The target is BamE from Hahella, an outer membrane protein assembly factor; the sequence used may represent just one domain.

Target sequence: MTKTKAFLLSLSLAFSALQAHAHPNHDRLQSIPEETAQDRGDFVMKKMVGAKRLDASWTHAERVETLYMDKGEEHLWRVSYKNSSAADAVKQTFFIFLDDNGNYVTSNYTGQP

The site centred on a helical stretch of the target running through Arg40, Phe43, Lys46, Lys47 and Ala51, together with loop residues Lys52, Arg53, Asn103 and Tyr104. The binder was a helical minibinder of 85 residues.

Starting binder: MREAASRRSRRRRRRLIRRIHSYLSNISYIADRRSGGSGSDEAADEIFLYIEENGQELFASLSVEQLEVIIRVLRAELEAARRAA

This is the structural model for those sequences.
């Protein structure tokens, strides 16, 4: 099953089930290892290129930093990607921010979440 | 008292919506690994990113009961995806 079909199927099933009244048990969430944050960052980068938010030259971008930002009450992974092929110097480093479960939160060229 | 109850309800809703995002993200991640990363689809990738960025607004009109129903379905999908991997 393609990524597209799996995602759309999951979303469709969720909406079609709104009429059900079951109360499922909660799963606990945990902080992820750095290697997992790197894999999740790479996954989000594939989505960025696939969605054409980043051009195809970003397919070969180098992951250059993985930082856990534990400042105050905010906990985020920042995974940084460098593409020296980008023409605009301020857009040669792209930052993916993930939560403690590795879920995509936001992204930008500034490194500030 | 109404103000405090409203704040607790909003915090619970935000937590439930974040859990929905986590399940969708994990399902999508497992599917991507199984496909070897091939078969990129621009619309689906943009929809994924949009939902992850904007889910609090997108799900804001749903009741806690409705959010919990969605969570039950997505948890089952995640478990199925993990068994197939």
């Amino acid at each position: 099953m393609t990524k597209t079909k799996a995602f759309l199927l999951s979303l469709s099933l969720a909406f079609s089930a709104l009429q059900a009244h079951a109360h499922p048990n909660h799963d606990r969430l945990q902080s992820i290892p750095e290697e997992t944050a790197q894999d999740r960052g790479d996954f989000v980068m594939k989505k960025m290129v696939g969605a054409k938010r980043l051009d195809a030259s970003w397919t070969h971008a180098e992951r250059v930093e993985t930082l856990y930002m534990d400042k105050g009450e905010e906990h985020l992974w920042r995974v940084s990607y460098k593409n020296s092929s980008a023409a605009d110097a301020v857009k040669q480093t792209f930052f993916i921010f993930l939560d403690d479960n590795g879920n995509y939160v936001t992204s930008n060229y500034t490194g500030q979440p | 008292m109404r103000e405090a109850a409203s704040r607790r309800s909003r915090r619970r809703r935000r937590r439930l919506i974040r859990r929905i995002h986590s399940y969708l993200s994990n399902i999508s991640y497992i599917a991507d690994r199984r496909s070897g990363g091939s078969g990129s689809d621009e619309a689906a990738d943009e929809i994924f990113l949009y939902i992850e960025e904007n889910g609090q607004e997108l799900f804001a009109s749903l009741s806690v009961e409705q959010l919990e129903v969605i969570i039950r379905v997505l948890r089952a999908e995640l478990e199925a995806a993990r068994r197939a991997a």

Every structure and every effect on binding described here was computed, not measured. Substitutions always refer to the binder, and each variant was built from and compared with the current lead, initially the starting design.

## Variant 1: position 77

The substitution p.Glu77Phe replaced a helix 3 glutamate with no stable target contact. Computed binding was essentially unchanged. The pose shifted, but phenylalanine found no lasting partner either, suggesting that this position lay outside the interface.

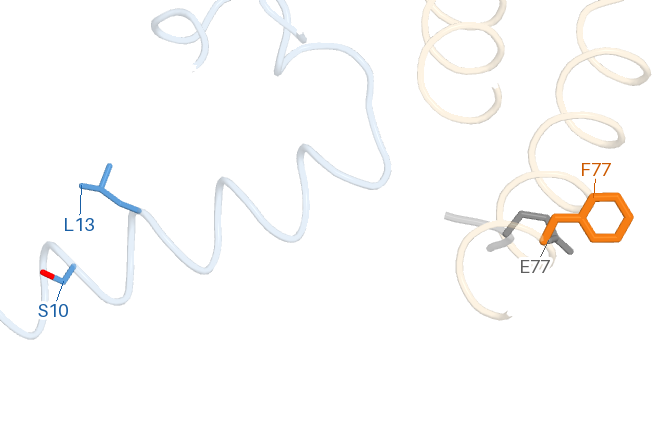
Close-up of p.Glu77Phe with target Ser10 and Leu13, showing the old side chain in gray, the new in orange and target residues in blue. Only one of the repeated predictions is pictured each time, with dashes for its possible hydrogen bonds; the text follows the consensus of the predictions, so the two can differ.

## Variant 2: positions 46 and 75

Before p.Glu46Tyr + p.Arg75Tyr, Glu46 in helix 2 formed a salt bridge with target Arg53, while Arg75 in helix 3 grazed target Pro24. Computed binding went down. Tyr46 only brushed target Ala51, Tyr75 had no stable contact, and the shifted pose separated binder Glu42 from target Ala51 and binder Leu49 from target Tyr104. Losing the salt bridge plausibly contributed.

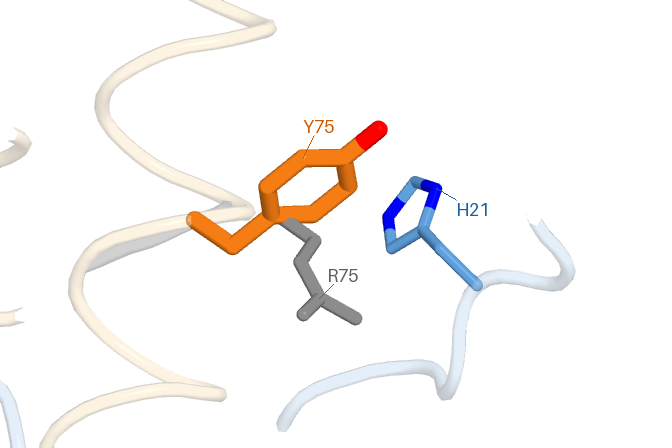
Position 75 in p.Arg75Tyr with target His21, the old binder superimposed on the new pose.

## Variant 3: position 42

Glu42 in helix 2 rested against target Ala51 and Lys52 before p.Glu42Asp. The substitution was predicted to weaken binding greatly. Aspartate kept the charge and the Lys52 contact but lost Ala51, perhaps because it is one methylene shorter.

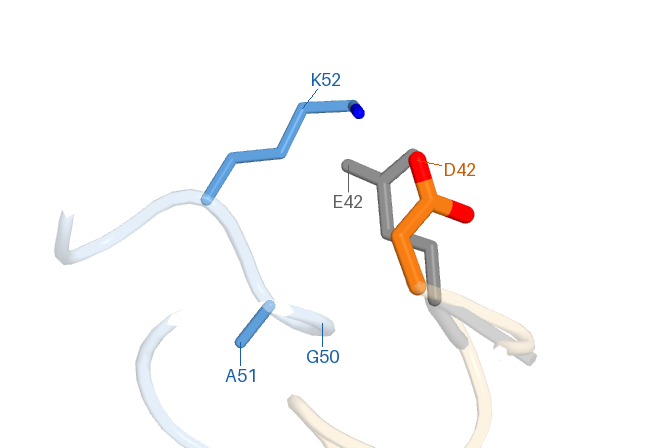
The p.Glu42Asp substitution beside target Gly50, Ala51 and Lys52.

## Variant 4: position 44

Next came p.Ala44Gly, at a helix 2 position with no persistent target contact. Computed binding fell sharply, and the binder could not be placed reliably. Glycine's flexibility may have destabilised the helix that presented many of the contacting side chains.

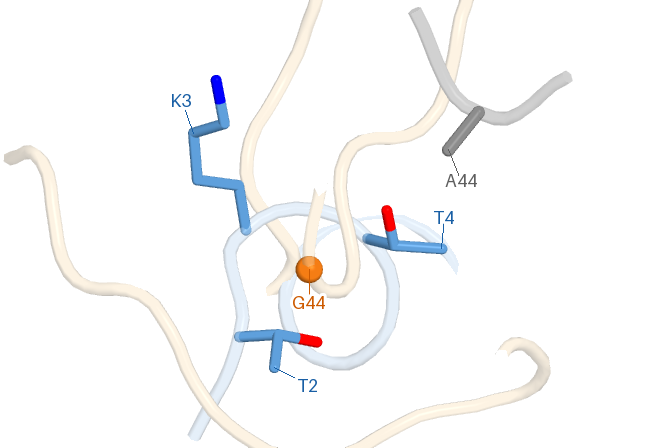
The p.Ala44Gly variant overlaid on the earlier pose, with target Thr2, Lys3 and Thr4.

## Variant 5: positions 49 and 59

The pair p.Leu49Met + p.Phe59Leu altered helix 2, where Leu49 nestled among target Lys47, Met48, Arg53 and Tyr104, and Phe59 had no stable target contact. Binding was predicted to weaken. Met49 traded Tyr104 for target Ala51, and Leu59 stayed unengaged. As the pose moved, binder Glu53 also lost Tyr104 and binder Glu42 lost Ala51. Disengagement from the tyrosine may explain the decline, though neither substitution was tested alone.

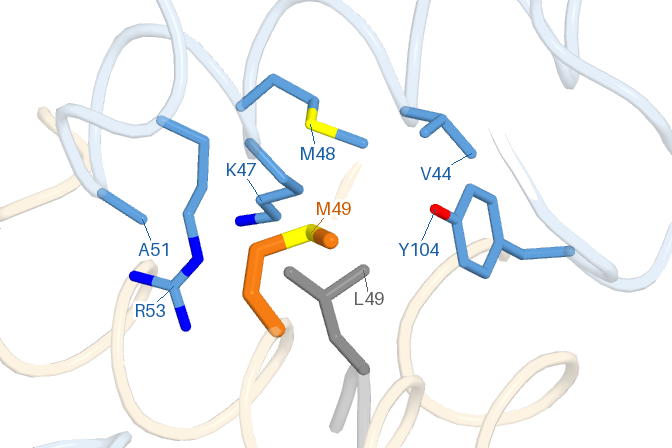
The p.Leu49Met substitution among target Lys47, Met48, Ala51, Arg53 and Tyr104.

## Variant 6: position 24

With p.Leu24Ser, a helix 1 leucine lacking any regular target contact became small and polar. Computed binding dropped steeply, and no dependable pose emerged. Interface contacts do not explain this; the leucine may have supported the binder's own fold.

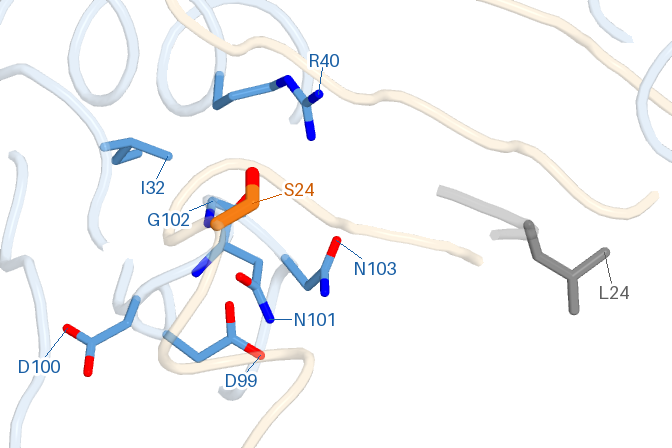
The p.Leu24Ser variant overlaid on the earlier pose, with target Arg40, Asn101 and Asn103.

## Variant 7: positions 26 and 74

In p.Asn26Met + p.Leu74Ile, the original helix 1 asparagine hydrogen-bonded to target Arg40, whereas the helix 3 leucine had no stable target contact. Together they were predicted to weaken binding substantially. In the altered pose, Met26 only skimmed Arg40 and Ile74 remained unengaged. Methionine is a poor hydrogen-bond partner for arginine, but Ile74 may share responsibility.

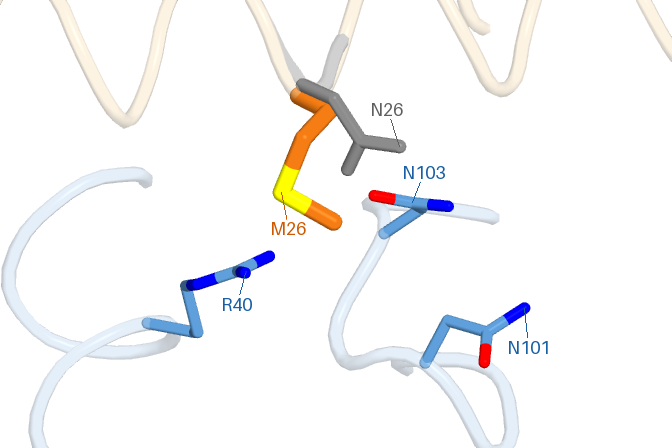
Position 26 in p.Asn26Met with target Arg40, Asn101 and Asn103, the old binder superimposed on the new pose.

## Variant 8: positions 46 and 53

Both helix 2 glutamates replaced in p.Glu46Arg + p.Glu53Asn formed salt bridges with target Arg53; Glu53 also lay against and hydrogen-bonded to target Tyr104. Computed binding went far down. Arg46 touched target Ala51, while Asn53 retained only glancing contact with its former partners. The pose shifted: binder Leu49 exchanged Tyr104 for Ala51, binder Glu42 lost Ala51, and binder Leu24 met target Leu11. Removing both acids and adding positive charge near an arginine probably spoiled the electrostatic match.

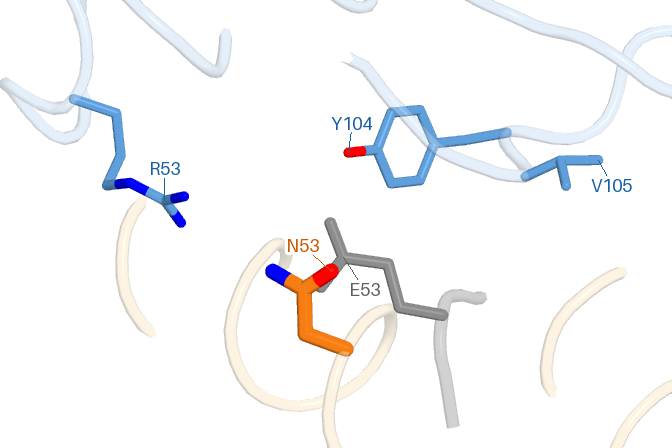
The p.Glu53Asn substitution with target Arg53, Tyr104 and Val105.

## Variant 9: position 65

Glu65 in helix 3 hydrogen-bonded to target His21 before p.Glu65Thr. Computed binding held about level. The pose moved and threonine kept no target contact, so that bond appeared dispensable.

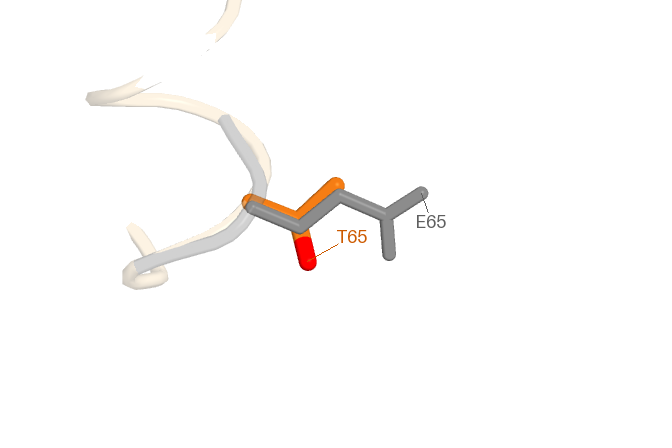
Position 65 in p.Glu65Thr, the old binder superimposed on the new pose, with no target residue near enough to draw.

## Variant 10: position 42

The substitution p.Glu42Tyr revisited the glutamate lying against target Ala51 and Lys52. It was predicted to weaken binding. Tyrosine preserved both contacts, so they alone cannot account for the result. Considering Asp42 too, the position may have needed both reach and negative charge near the lysine.

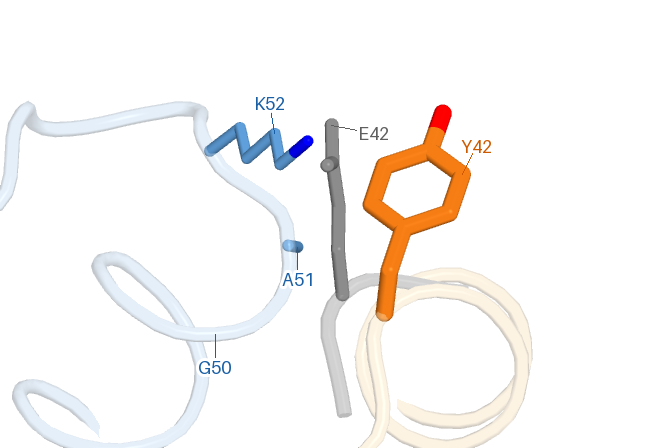
Position 42 in p.Glu42Tyr with target Gly50, Ala51 and Lys52, the old binder superimposed on the new pose.

## Variant 11: positions 19 and 73

For p.Arg19Leu + p.Val73Ile, the starting points were a helix 1 arginine touching target His26 and a helix 3 valine without stable target contact. Little changed in computed binding. Neither replacement engaged the target in the shifted pose, implying that the His26 contact mattered little.

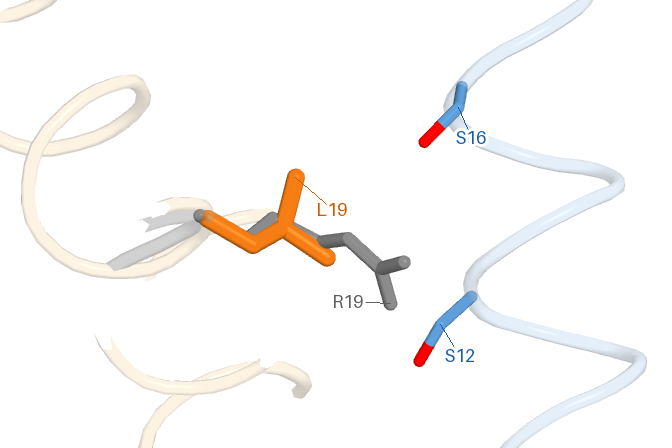
Position 19 in p.Arg19Leu with target Ser12 and Ser16, the old binder superimposed on the new pose.

## Variant 12: positions 48 and 65

Before p.Phe48Ile + p.Glu65Asp, Phe48 in helix 2 leaned on target Phe43 and Lys47, and Glu65 bonded to target His21. Computed binding declined. Ile48 kept only Lys47, Asp65 had no lasting partner, and with the pose shift Lys47's salt bridge passed from binder Asp45 to binder Glu52. Since variant 9 tolerated losing the His21 bond, the missing aromatic contact was the likelier cause.

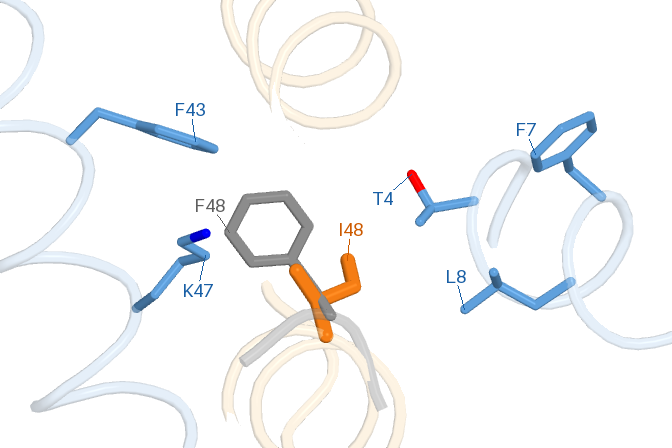
The p.Phe48Ile substitution with target Phe7, Phe43 and Lys47.

## Variant 13: positions 19 and 45

The combination p.Arg19Lys + p.Asp45Asn changed the arginine touching target His26 and a helix 2 aspartate that sat against target Lys47, Gly50 and Ala51, salt-bridging the lysine. Predicted binding stayed about the same. The pose shifted and Lys19 lacked a stable contact, but Asn45 kept the same neighbours and hydrogen-bonded to Lys47, apparently an adequate replacement for the ion pair.

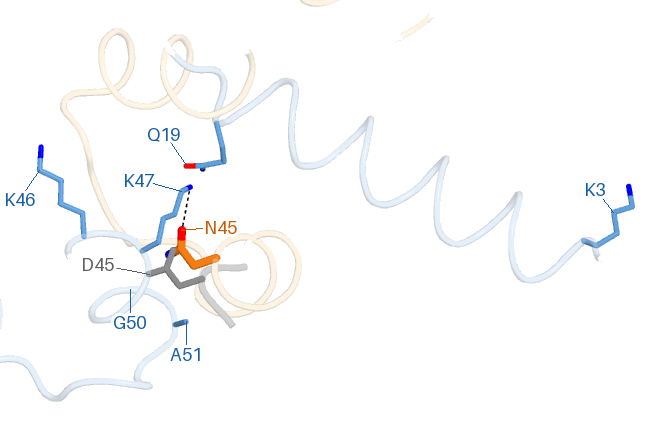
The p.Asp45Asn substitution with target Lys46, Lys47, Gly50 and Ala51.

## Variant 14: positions 22 and 29

In helix 1, p.Ser22Gln + p.Tyr29Phe replaced a serine hydrogen-bonded to target Asn103 and a tyrosine lying against target Arg40 and Phe43. Computed binding went down markedly, leaving the pose uncertain. Glutamine's extra length or the missing tyrosine hydroxyl could have been responsible; the pairing could not distinguish them.

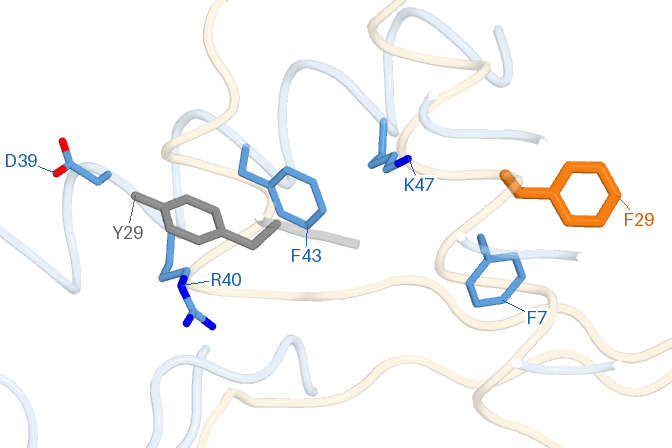
The variant carrying p.Tyr29Phe overlaid on the earlier pose, with target Asp39, Arg40 and Phe43.

## Variant 15: position 25

Ser25 in helix 1 hydrogen-bonded to target Asn103 before p.Ser25Asn. Computed binding went up, and this variant became the current lead. In the adjusted pose, Asn25 rested against Asn103 and hydrogen-bonded to the backbone of target Tyr104. The longer amide side chain probably reached a partner that serine could not.

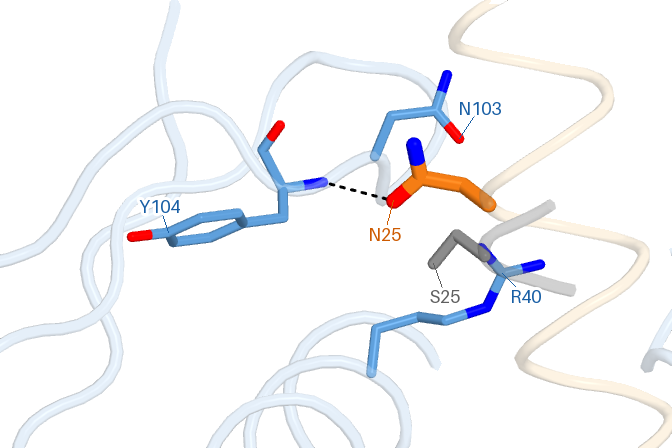
The p.Ser25Asn substitution with target Arg40, Asn103 and Tyr104.

## Variant 16: positions 28 and 52

In the current lead, p.Ser28Asn + p.Glu52Asn replaced a helix 1 serine touching target Phe43 and a helix 2 glutamate touching target Tyr104. The pair was predicted to strengthen binding and was carried forward. Each asparagine kept its aromatic neighbour, while the pose shifted and binder Tyr29 gained contact with target Asp39. A closer overall fit may have helped, but neither substitution could be credited individually.

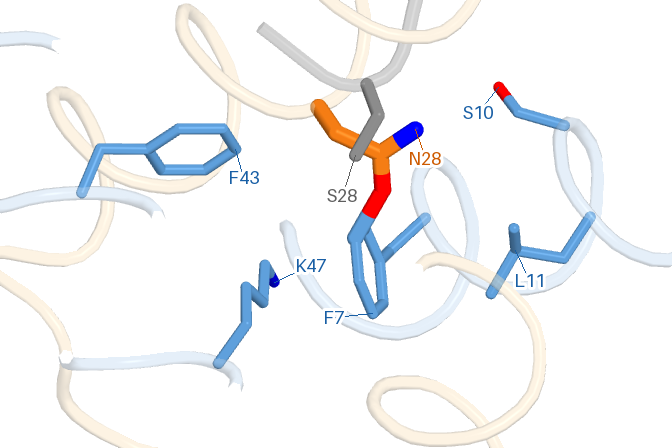
The p.Ser28Asn substitution with target Phe7, Leu11, Phe43 and Lys47.

## Variant 17: positions 44 and 47

Neither helix 2 residue changed by p.Ala44Asn + p.Ile47Val had a stable target contact. Computed binding plunged, with no trustworthy pose. Asparagine, like glycine earlier, favors helices less than alanine does, and the smaller valine may have loosened the binder's core.

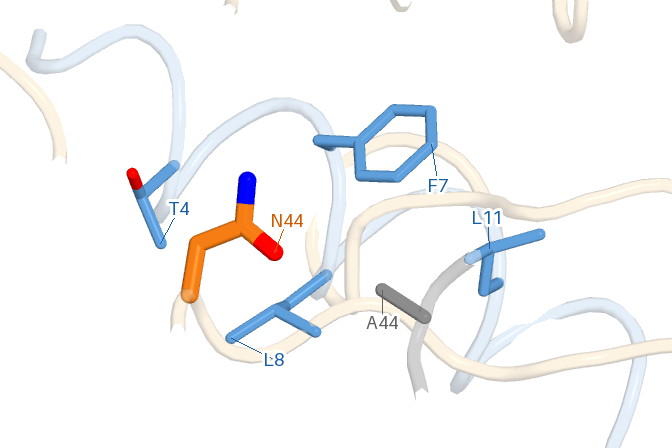
The variant carrying p.Ala44Asn overlaid on the earlier pose, with target Thr4, Phe7, Leu8 and Leu11.

## Variant 18: position 26

The substitution p.Asn26Asp altered the hydrogen-bond partner of target Arg40. Computed binding remained comparable, and the current lead was retained. Asp26 formed a salt bridge with Arg40 in a shifted pose; the cost of removing water from a charged group may have offset the added attraction.

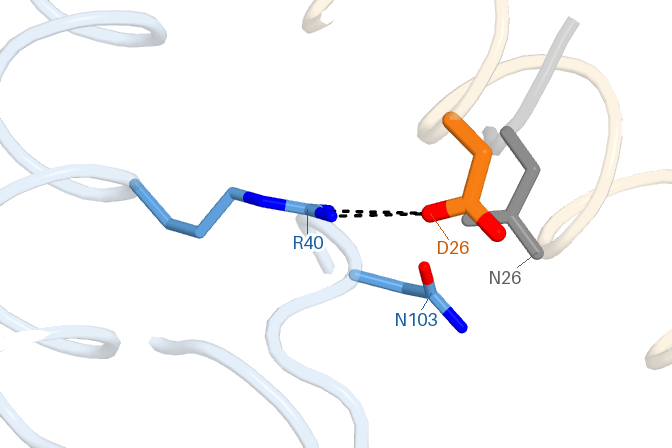
The p.Asn26Asp substitution with target Arg40 and Asn103.

## What the target wants

The best design was variant 16, carrying p.Ser25Asn + p.Ser28Asn + p.Glu52Asn. Its predicted binding was far stronger than the starting design's, and its interface was modelled with confidence.

Final binder: MREAASRRSRRRRRRLIRRIHSYLNNINYIADRRSGGSGSDEAADEIFLYINENGQELFASLSVEQLEVIIRVLRAELEAARRAA

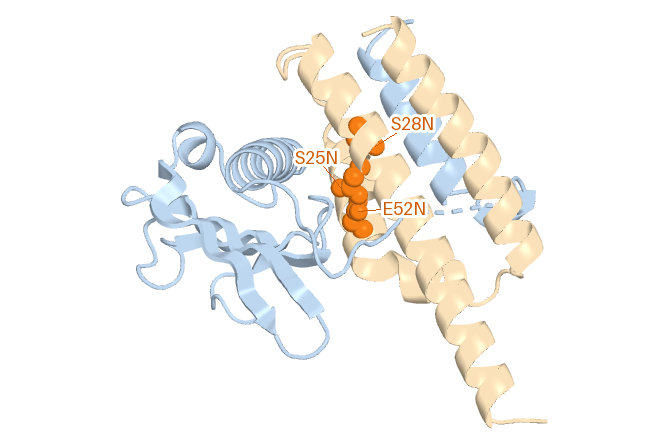
The final complex, with the target pale blue, the binder pale orange and side chains differing from the start as orange spheres.

Binder helices 1 and 2 carried the interface. On helix 1, the predictions favor Asn25 reaching the target Tyr104 backbone and asparagine or aspartate at 26 facing target Arg40. They also support keeping Ser22 by target Asn103, and Tyr29 against target Asp39, Arg40 and Phe43, although these were changed only together. Binder Asp32 paired with target Lys46 but was never varied.

On helix 2, the predictions favor Glu42 by target Ala51 and Lys52, aspartate or asparagine at 45 for target Lys47, and acids at 46 and 53 around target Arg53. Aromatic Phe48 against target Phe43 and hydrophobic Leu49 reaching target Tyr104 completed that face, with Asn28 and Asn52 favored as a pair beside the same rings. Apart from position 42, this evidence came from combined substitutions.

The predictions argue against shortening or neutralising Glu42, stripping the acids near target Arg53, or disturbing binder Leu24 and Ala44, which mattered despite lacking stable target contacts. Substitutions at binder positions 19, 65, 73 and 77 offered no computed gain.